User: A phenylalanine in a loop of the mitochondrial 10 kDa heat shock protein anchors the site I'm asking about. How does this 81-residue minibinder sit against it?

Target: MAGQAFRKFLPLFDRVLVERSAAETVTKGGIMLPEKSQGKVLQATVVAVGSGSKGKTGEIQPVSVKVGDKVLLPEYGGTKVVLDDKDYFLFRDGDILGKYVD

Starting binder: SSEARRARERREAREMLRRLRREMEAIARAGDEEGLYRFYQDTFERIQRARAEAADPEAFQRLLDEFFDLAEEFMIEILAQ

Predicted structure:
């Protein structure tokens, strides 16, 4: 089953559901970060993936990420999905800027 | 009574699932990828609102679970076309 670790929402086609990392509001030394530096967090963890989409020649192109991957999001875009009072975001696989690898 | 309301909600959820299957089936027969995605997003939000206001939220949670399975089935059908 797609999204076996997460069943609250199934992204369709080439969509990927992510949870943004927590925003940092305080430095390690306890200093409150300026309001300007508390902008949108662009690092996220993939929590569910779709099956993919048809390519230009009709073949199925699976998404490029998998559940558990850490990814870098674009500054704009995405659709908020609220599940049990938590914010998740839905992006097209092709709009994700990259994934972090070890 | 609250039990009568919960029984009504369970019947409504079952009836809604039948309608959702019929609608998604028609979209899938047309091969309409964007149409299925839009219907899915709109319907998910509708069910979540119903669940939030329900006397029997479990009935709508079961509806959501079945709806997710149906949406996946018809997505795969479109992709196989």
């Amino acid at each position: 089953m797609a999204g076996q670790a997460f069943r609250k929402f199934l992204p369709l086609f080439d969509r990927v559901l992510v949870e943004r990392s927590a925003a940092e509001t305080v430095t390690k030394g306890g200093i409150m970060l300026p309001e300007k530096s508390q902008g949108k967090v662009l690092q996220a963890t993939v929590v569910a993936v779709g099956s993919g989409s048809k390519g230009k020649t009709g073949e199925i192109q699976p998404v490029s990420v998998k559940v558990g991957d850490k990814v870098l999001l674009p500054e704009y875009g995405g659709t908020k999905v609220v599940l049990d009072d938590k914010d998740y975001f839905l992006f097209r696989d092709g709009d994700i800027l990259g994934k972090y690898v070890d | 009574s609250s039990e009568a309301r919960r029984a009504r909600e369970r019947r409504e959820a079952r009836e809604m699932l039948r309608r959702l299957r019929r609608e998604m089936e028609a979209i899938a027969r047309a091969g309409d990828e964007e149409g299925l995605y839009r219907f899915y997003q709109d319907t998910f939000e509708r069910i979540q609102r119903a669940r939030a206001e329900a006397a029997d939220p479990e009935a709508f949670q079961r509806l959501l679970d079945e709806f997710f399975d149906l949406a996946e089935e018809f997505m795969i059908e479109i992709l196989a076309q």

Expert: That residue is the target's Phe13, surrounded by Glu33 and Leu36 from binder helix 2 and Met75, Ile78 and Leu79 from helix 3. Binder Tyr40, Phe44 and Phe68 gather around target Phe9, while binder Glu34 forms salt bridges with target Arg15 and Arg92. All structures and outcomes here are computed predictions, with nothing measured in a lab.

User: Assuming the Asp65 to Asn candidate were built, would it beat the starting design at binding the target?

Expert: Probably not; it is predicted to fall short. Asp65, on helix 3, only grazes target Arg7, yet with Asn the binder has no reliable placement. Losing a negative charge near that arginine may matter, though so faint a contact explains little. Asp65 stays.

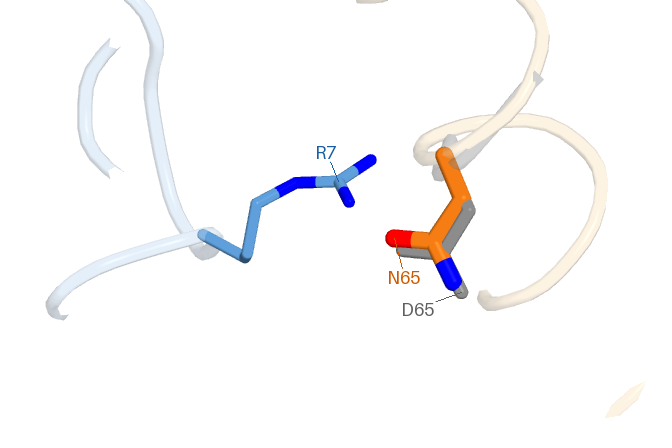
Asp65 to Asn near target Arg7, laid onto the earlier pose, with the old side chain gray, the new one orange and the target's residues blue. Dashes in these pictures mark polar contacts in a single prediction; the discussion ignores those that don't recur across predictions.

User: Is Met75 to Glu expected to increase the binder's affinity?

Expert: Yes, an increase is expected. Met75, on helix 3, rests against target Leu12, Phe13 and Ser51. Glu keeps that packing and adds hydrogen bonds to the backbone of Phe13 and Ser51 and to the serine's side chain. Its carboxylate plausibly satisfies polar loop groups that methionine only covers. This candidate becomes the running best.

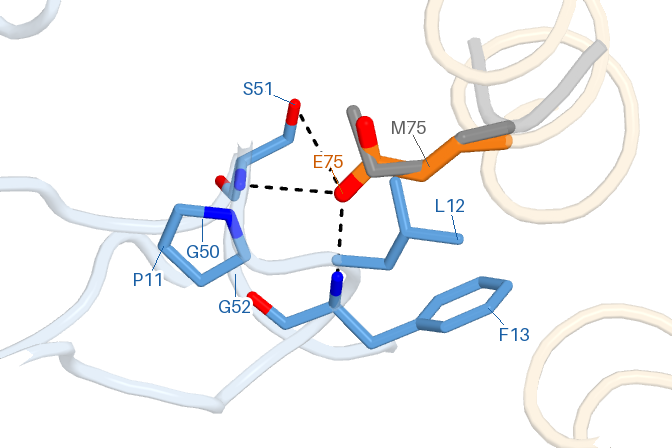
Met75 to Glu among target Leu12, Phe13 and Ser51.

User: Should Asp69 to Trp with Glu72 to Ile be considered a downgrade from the running best?

Expert: Yes, a large predicted downgrade. On helix 3, Asp69 has no lasting target contact in this design, and Glu72 lies against target Leu10. With both acids replaced by hydrophobic residues, no dependable complex emerges. Neither mutation can be blamed individually, and both are dropped.

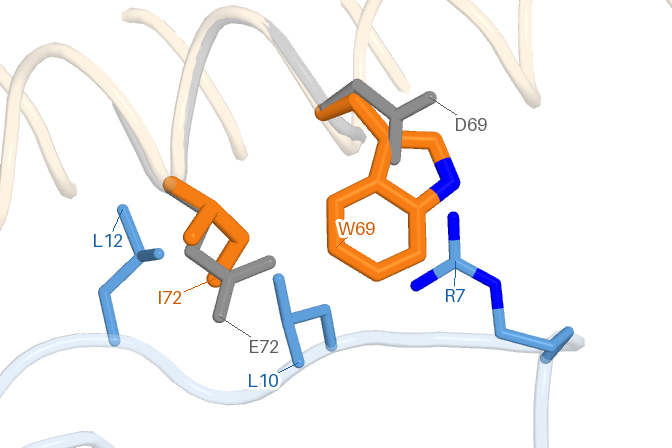
Asp69 to Trp and Glu72 to Ile, laid onto the earlier pose near target Arg7, Leu10 and Leu12.

User: If Phe44 to Tyr and Asp69 to Glu were made together, would that beat the running best?

Expert: Probably not; modelled binding is weaker. Phe44, on helix 2, touches target Phe9 and Leu83. Tyr does too, and adds a hydrogen bond to the backbone of target Lys8, but binder Arg51 loses its salt bridge with target Asp84. Neither acid at position 69 engages steadily. The lost bridge may outweigh the new bond, though the pairing leaves the cause uncertain. Neither mutation is kept.

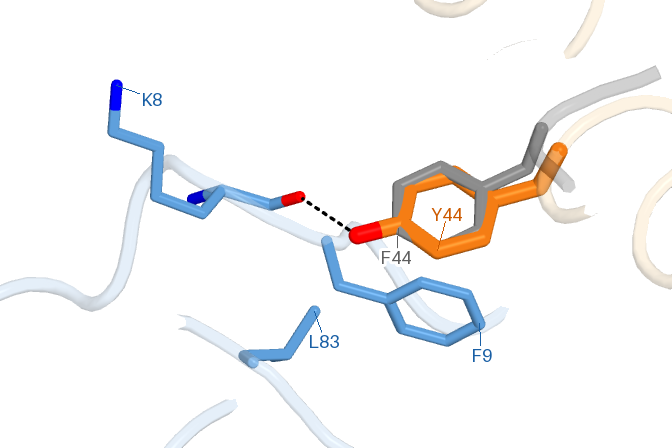
Phe44 to Tyr beside target Lys8, Phe9 and Leu83.

User: Is Tyr37 to Val expected to raise affinity?

Expert: Yes, a rise is expected. Tyr37, on helix 2, leans on target Arg15, whereas Val touches target Phe13 as well. A compact hydrophobic side chain seems to fit beside that ring better than a long aromatic one. Val37 joins Glu75 in the running best.

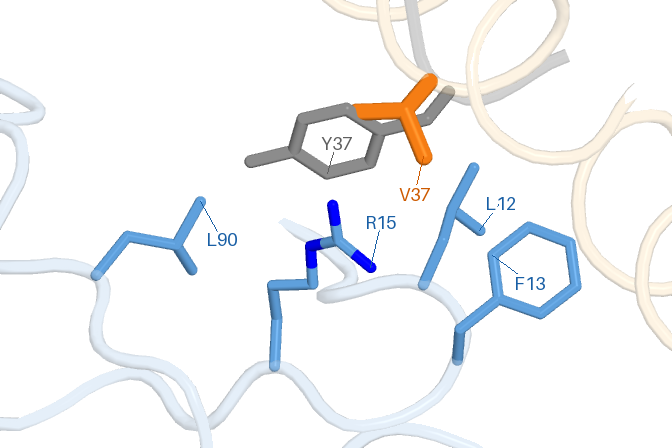
Tyr37 to Val near target Phe13, Arg15 and Leu90.

User: I'd like to know whether Tyr40 to Gln with Phe68 to Thr counts as a downgrade.

Expert: No, it is a predicted upgrade. On helix 2, Gln40 preserves tyrosine's contacts with target Phe9 and Leu12 and its hydrogen bond to the target's Leu10 backbone, while giving up packing against Leu10. On helix 3, Phe68 spans target Lys8, Phe9 and Leu10, but Thr meets only Leu10. Less bulk may let this loop settle more comfortably, although neither mutation earns separate credit. Both are carried forward.

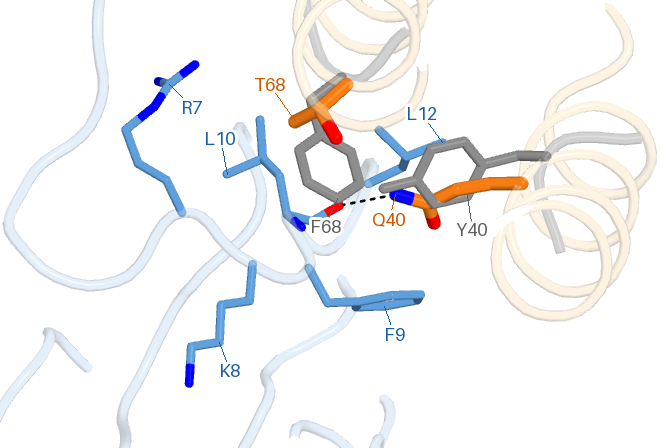
Tyr40 to Gln and Phe68 to Thr along target Lys8, Phe9, Leu10 and Leu12.

User: Would a Gln40 to Met candidate outdo the running best?

Expert: Probably not; it is predicted to bind less well. Met still reaches target Phe9 and Leu12, and binder Phe44 picks up target Lys8, but the hydrogen bond to the target's Leu10 backbone disappears. That backbone probably needs a polar partner once the binder covers it. Gln40 remains.

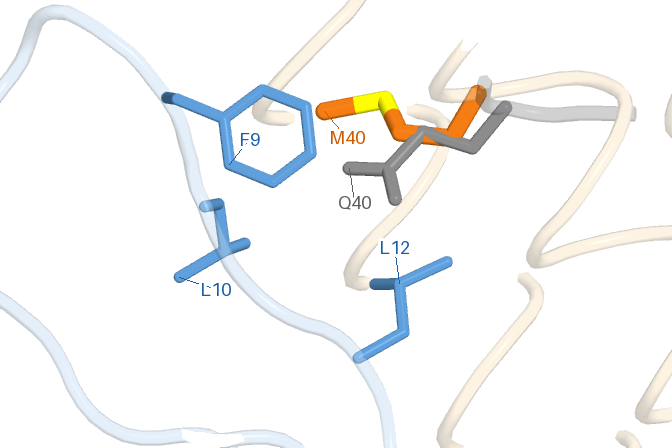
Gln40 to Met beside target Phe9, Leu10 and Leu12.

User: Should we expect higher affinity from Glu72 to Gln?

Expert: No; no change is expected. Glu72 sits against target Leu10, while Gln only brushes target Leu10 and Leu12, and binder Phe44 gains contact with target Lys8. The charge at position 72 therefore looks dispensable. The running best keeps Glu.

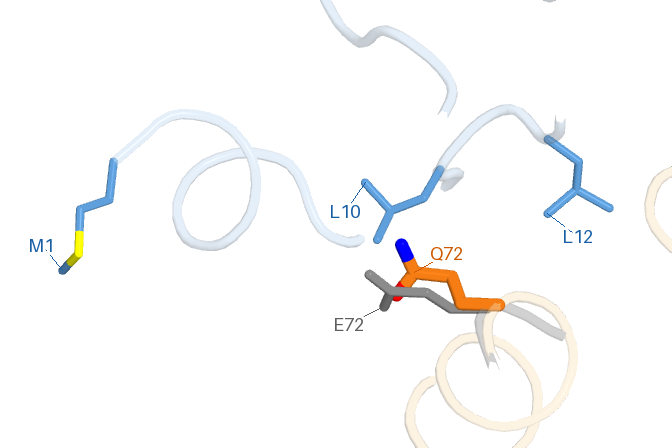
Glu72 to Gln near target Met1, Leu10 and Leu12.

User: Should Gln40 to Asn be regarded as a step down?

Expert: No, it is essentially a lateral move in the predictions. The shorter amide loses touch with target Phe9 but retains target Leu12 and the hydrogen bond to the target's Leu10 backbone. Set beside the Met result, this suggests the bond matters more here than reaching Phe9. Gln40 is retained.

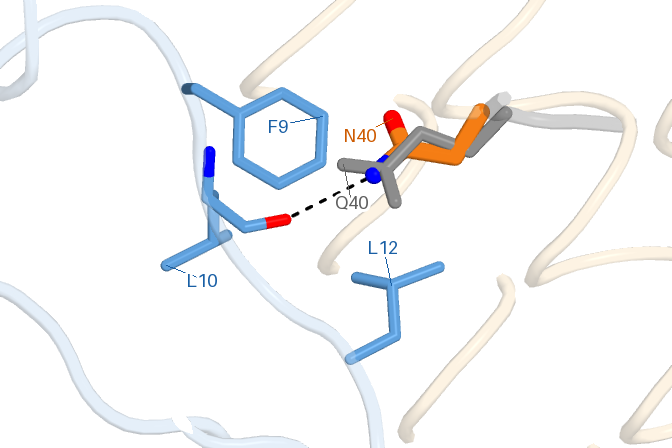
Gln40 to Asn beside target Phe9, Leu10 and Leu12.

User: Assuming Asp69 to Glu were made alone, would it beat the running best?

Expert: Probably not; they are predicted to be even. In the current design Asp69 forms a salt bridge with target Arg7, and Glu finds no steady partner. Meanwhile binder Gln41 gains contact with target Leu90, and binder Phe44 with target Lys8. Either the bridge contributes little or these gains offset it. Asp69 stays.

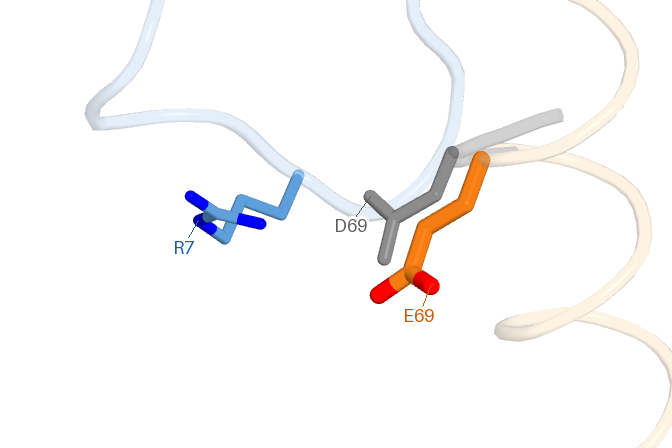
Asp69 to Glu near target Arg7.

User: Is changing Glu75 back to Met expected to strengthen binding?

Expert: No; a large decrease is expected. Glu75 lies against target Leu12 and Phe13 and hydrogen bonds to target Phe13 and Ser51. With Met, the binder cannot be placed with any certainty, which suggests that this version relies on those bonds to locate helix 3. Glu75 is kept.

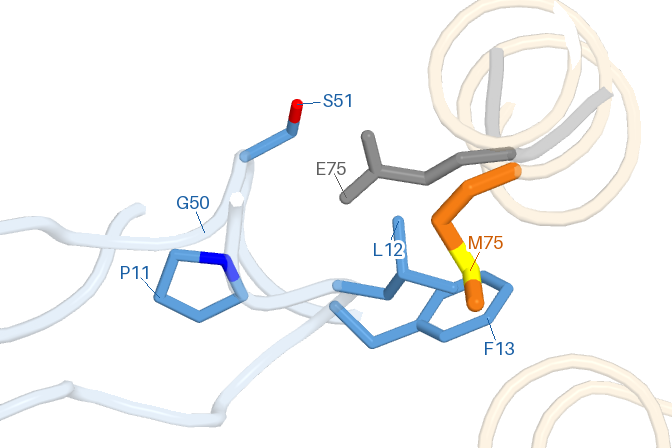
Glu75 to Met, laid onto the earlier pose by target Leu12, Phe13 and Ser51.

User: Would Leu36 to Trp together with Val37 to Asp be a downgrade?

Expert: Yes, a severe one is predicted. Both helix 2 residues flank target Phe13, with Leu36 also meeting target Leu12 and Val37 target Arg15. The candidate has no trustworthy binding arrangement. Trp may crowd the site, or Asp may put a charge against the ring, but the effects cannot be separated. Both are discarded.

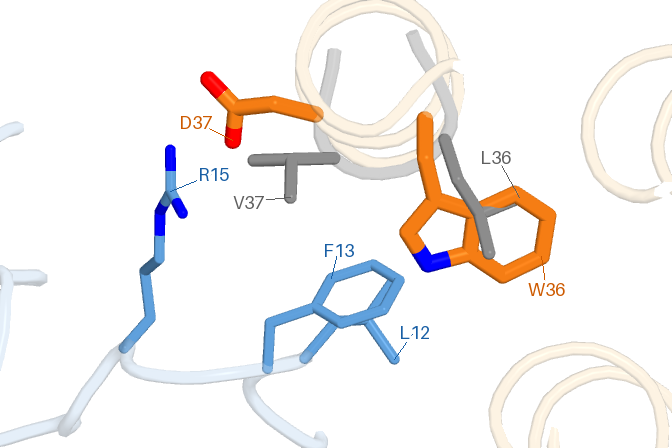
Leu36 to Trp and Val37 to Asp, laid onto the earlier pose near target Leu12, Phe13 and Arg15.

User: If Gln41 to Leu were built, would it bind better than the running best?

Expert: Most likely yes, according to the prediction. Gln41, on helix 2, merely skims target Phe9, Thr79 and Leu90, whereas Leu settles against them. A nonpolar side chain plausibly suits this largely hydrophobic patch. Elsewhere, binder Leu79 gains a backbone hydrogen bond to target Lys54, and binder Glu75 loses its bond to the target's Ser51 backbone. Leu41 enters the running best.

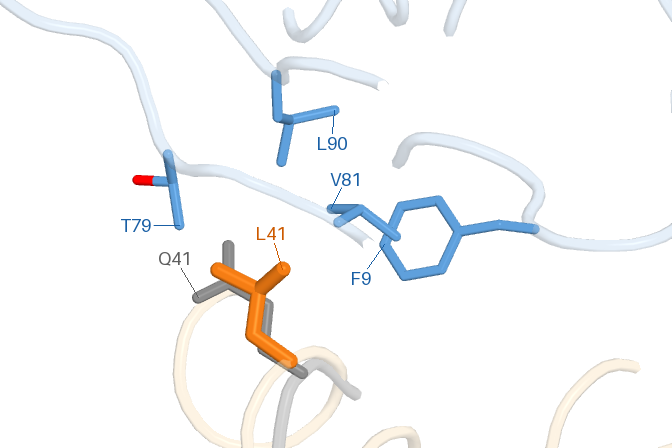
Gln41 to Leu among target Phe9, Thr79, Val81 and Leu90.

User: Is Glu33 to Leu expected to increase affinity?

Expert: No; a steep drop is expected. Either side chain at this helix 2 position touches target Phe13, so the local contacts do not explain it. Farther along, binder Leu41 loses target Thr79 and binder Arg51 loses its salt bridge with target Asp84, perhaps because the helix shifts. Glu33 stays.

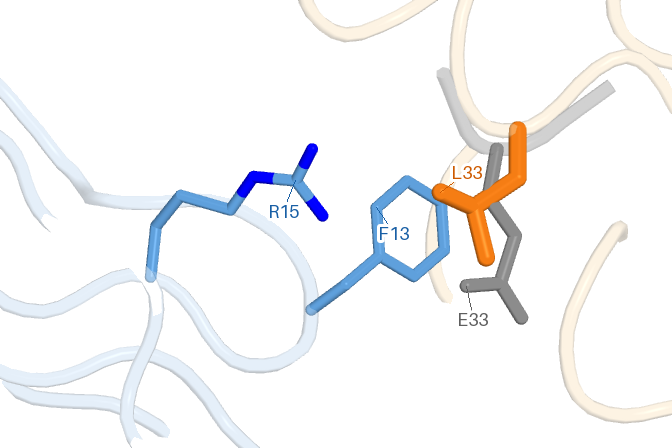
Glu33 to Leu beside target Phe13 and Arg15.

User: Should Glu75 to Trp be considered a downgrade?

Expert: Yes, a large computed downgrade. Glu75 tucks against target Leu12 and Phe13, bonding to the Phe13 backbone and to target Ser51. Trp leaves the binder without a convincing position. Its broad ring cannot accept hydrogen bonds as a carboxylate does and is probably too big for the space, so it is not adopted.

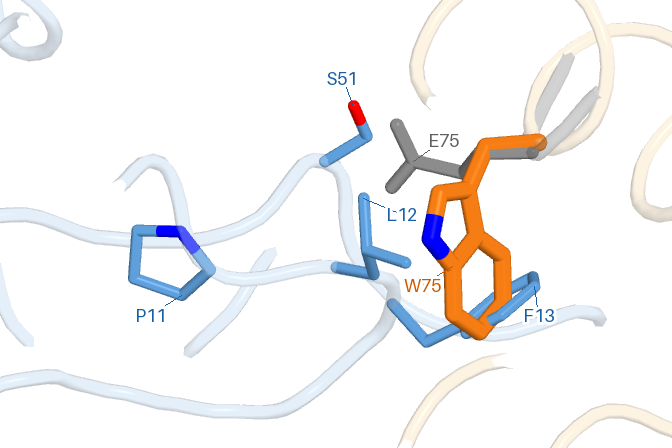
Glu75 to Trp, laid onto the earlier pose by target Leu12, Phe13 and Ser51.

User: Would a Glu25 to Arg candidate beat the running best?

Expert: Probably not; predicted binding is about equal. Position 25 is on helix 1, and neither side chain holds any contact with the target, which likely explains why reversing the charge is tolerated. Glu25 is left in place.

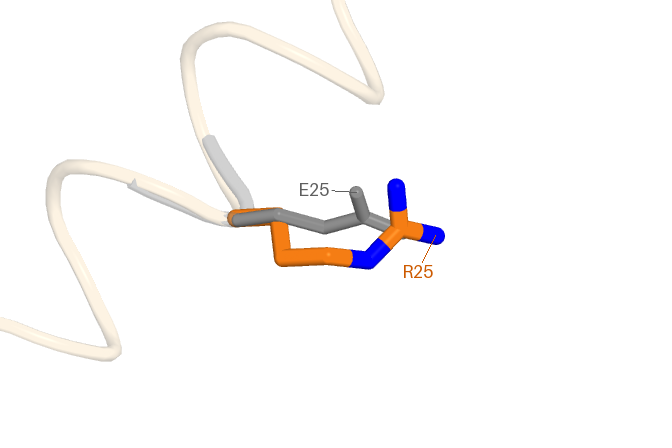
Glu25 to Arg, with no target residue near enough to draw.

User: With Leu41 present, is Glu75 to Met expected to improve affinity?

Expert: No; essentially no change is expected. Met keeps the packing against target Leu12 and Phe13 and loses the hydrogen bonds to target Phe13 and Ser51, while binder Glu72 gains contact with target Leu10. The same mutation is very costly with Gln41, so Leu41 may secure the interface enough to make those bonds less important. The running best retains Glu75.

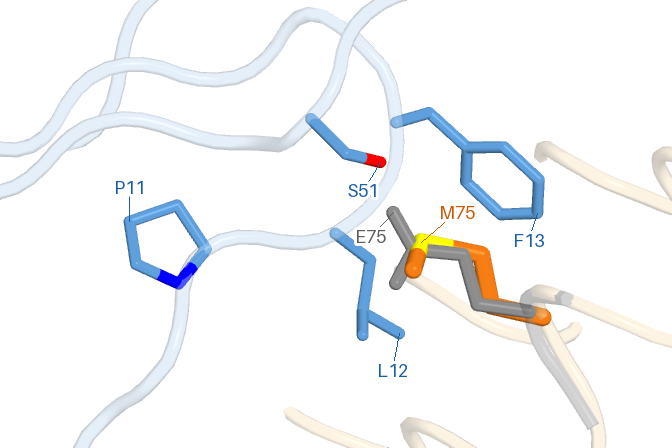
Glu75 to Met beside target Pro11, Leu12, Phe13 and Ser51.

User: I'd like to know whether Val37 to Phe with Glu75 to Ile is a step down.

Expert: Yes, a long step down is predicted. Val37 and Glu75 approach target Phe13 from different helices, and replacing both yields no credible docking. Phe may bring back the bulk of Tyr37, while branched Ile lacks glutamate's hydrogen bonds and methionine's flexibility. Either could be responsible, and neither is kept.

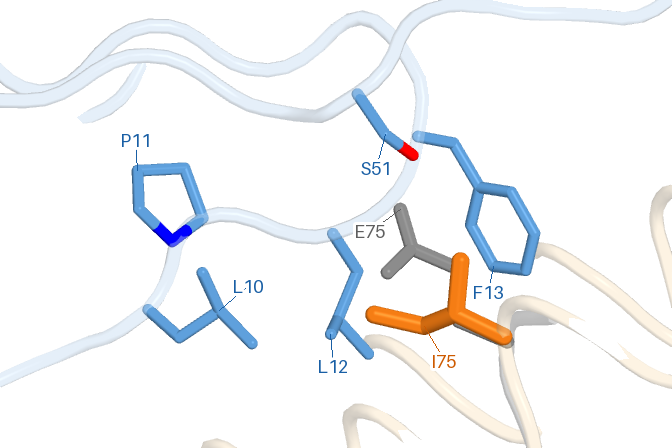
Glu75 to Ile near target Leu12, Phe13 and Ser51.

User: Assuming Gln48 to Thr were built, would it come out ahead?

Expert: Probably not; the two are modelled as level. Gln48, on helix 2, only just reaches target Val82 and Leu83, and the shorter Thr makes no persistent contact. So marginal a contact apparently contributes little. Gln48 remains.

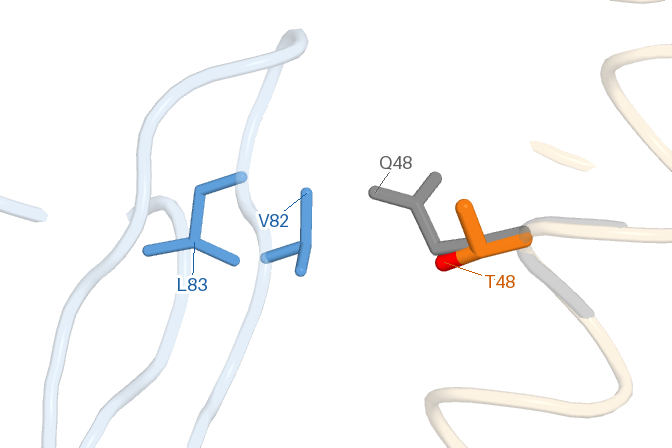
Gln48 to Thr near target Val82 and Leu83.

User: Which design is best overall?

Expert: The one carrying Tyr37 to Val, Tyr40 to Gln, Gln41 to Leu, Phe68 to Thr and Met75 to Glu. It is predicted to bind far better than the start, and its interface is modelled with confidence.

Final binder: SSEARRARERREAREMLRRLRREMEAIARAGDEEGLVRFQLDTFERIQRARAEAADPEAFQRLLDEFTDLAEEFEIEILAQ

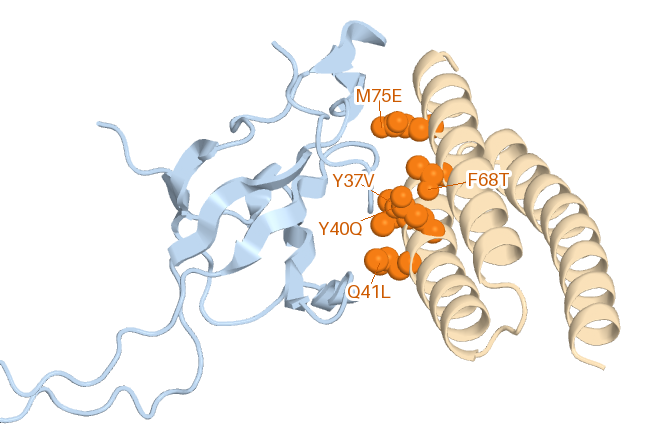
The whole final complex, with the target pale blue, the binder pale orange and side chains that differ from the start as orange spheres.

User: What does this target want from a binder?

Expert: The predictions favor enclosing target Leu12 and Phe13 with moderately sized side chains, including binder Leu36, Val37, Ile78 and Leu79. Glu suits position 75, where it can hydrogen bond to the target's loops, although Met does about as well once Leu41 is present. Position 40 favors a hydrogen-bond partner for the target's Leu10 backbone, either Gln or Asn, both assessed alongside Thr68. Position 41 favors hydrophobic Leu against target Phe9, Thr79 and Leu90, with binder Phe44 covering nearby target Val81 and Leu83. Around this core, binder Glu34 pairs with target Arg15 and Arg92, and binder Arg51 with target Asp84, though neither is tested by mutation.

The predictions disfavor Leu in place of Glu33, Asn in place of Asp65, Met at 40, and the paired hydrophobic replacements at 69 and 72. They also argue against large aromatics around target Phe13, directly for Tyr37 and Trp75, and more tentatively for Trp36 and Phe37, which appear only alongside other mutations.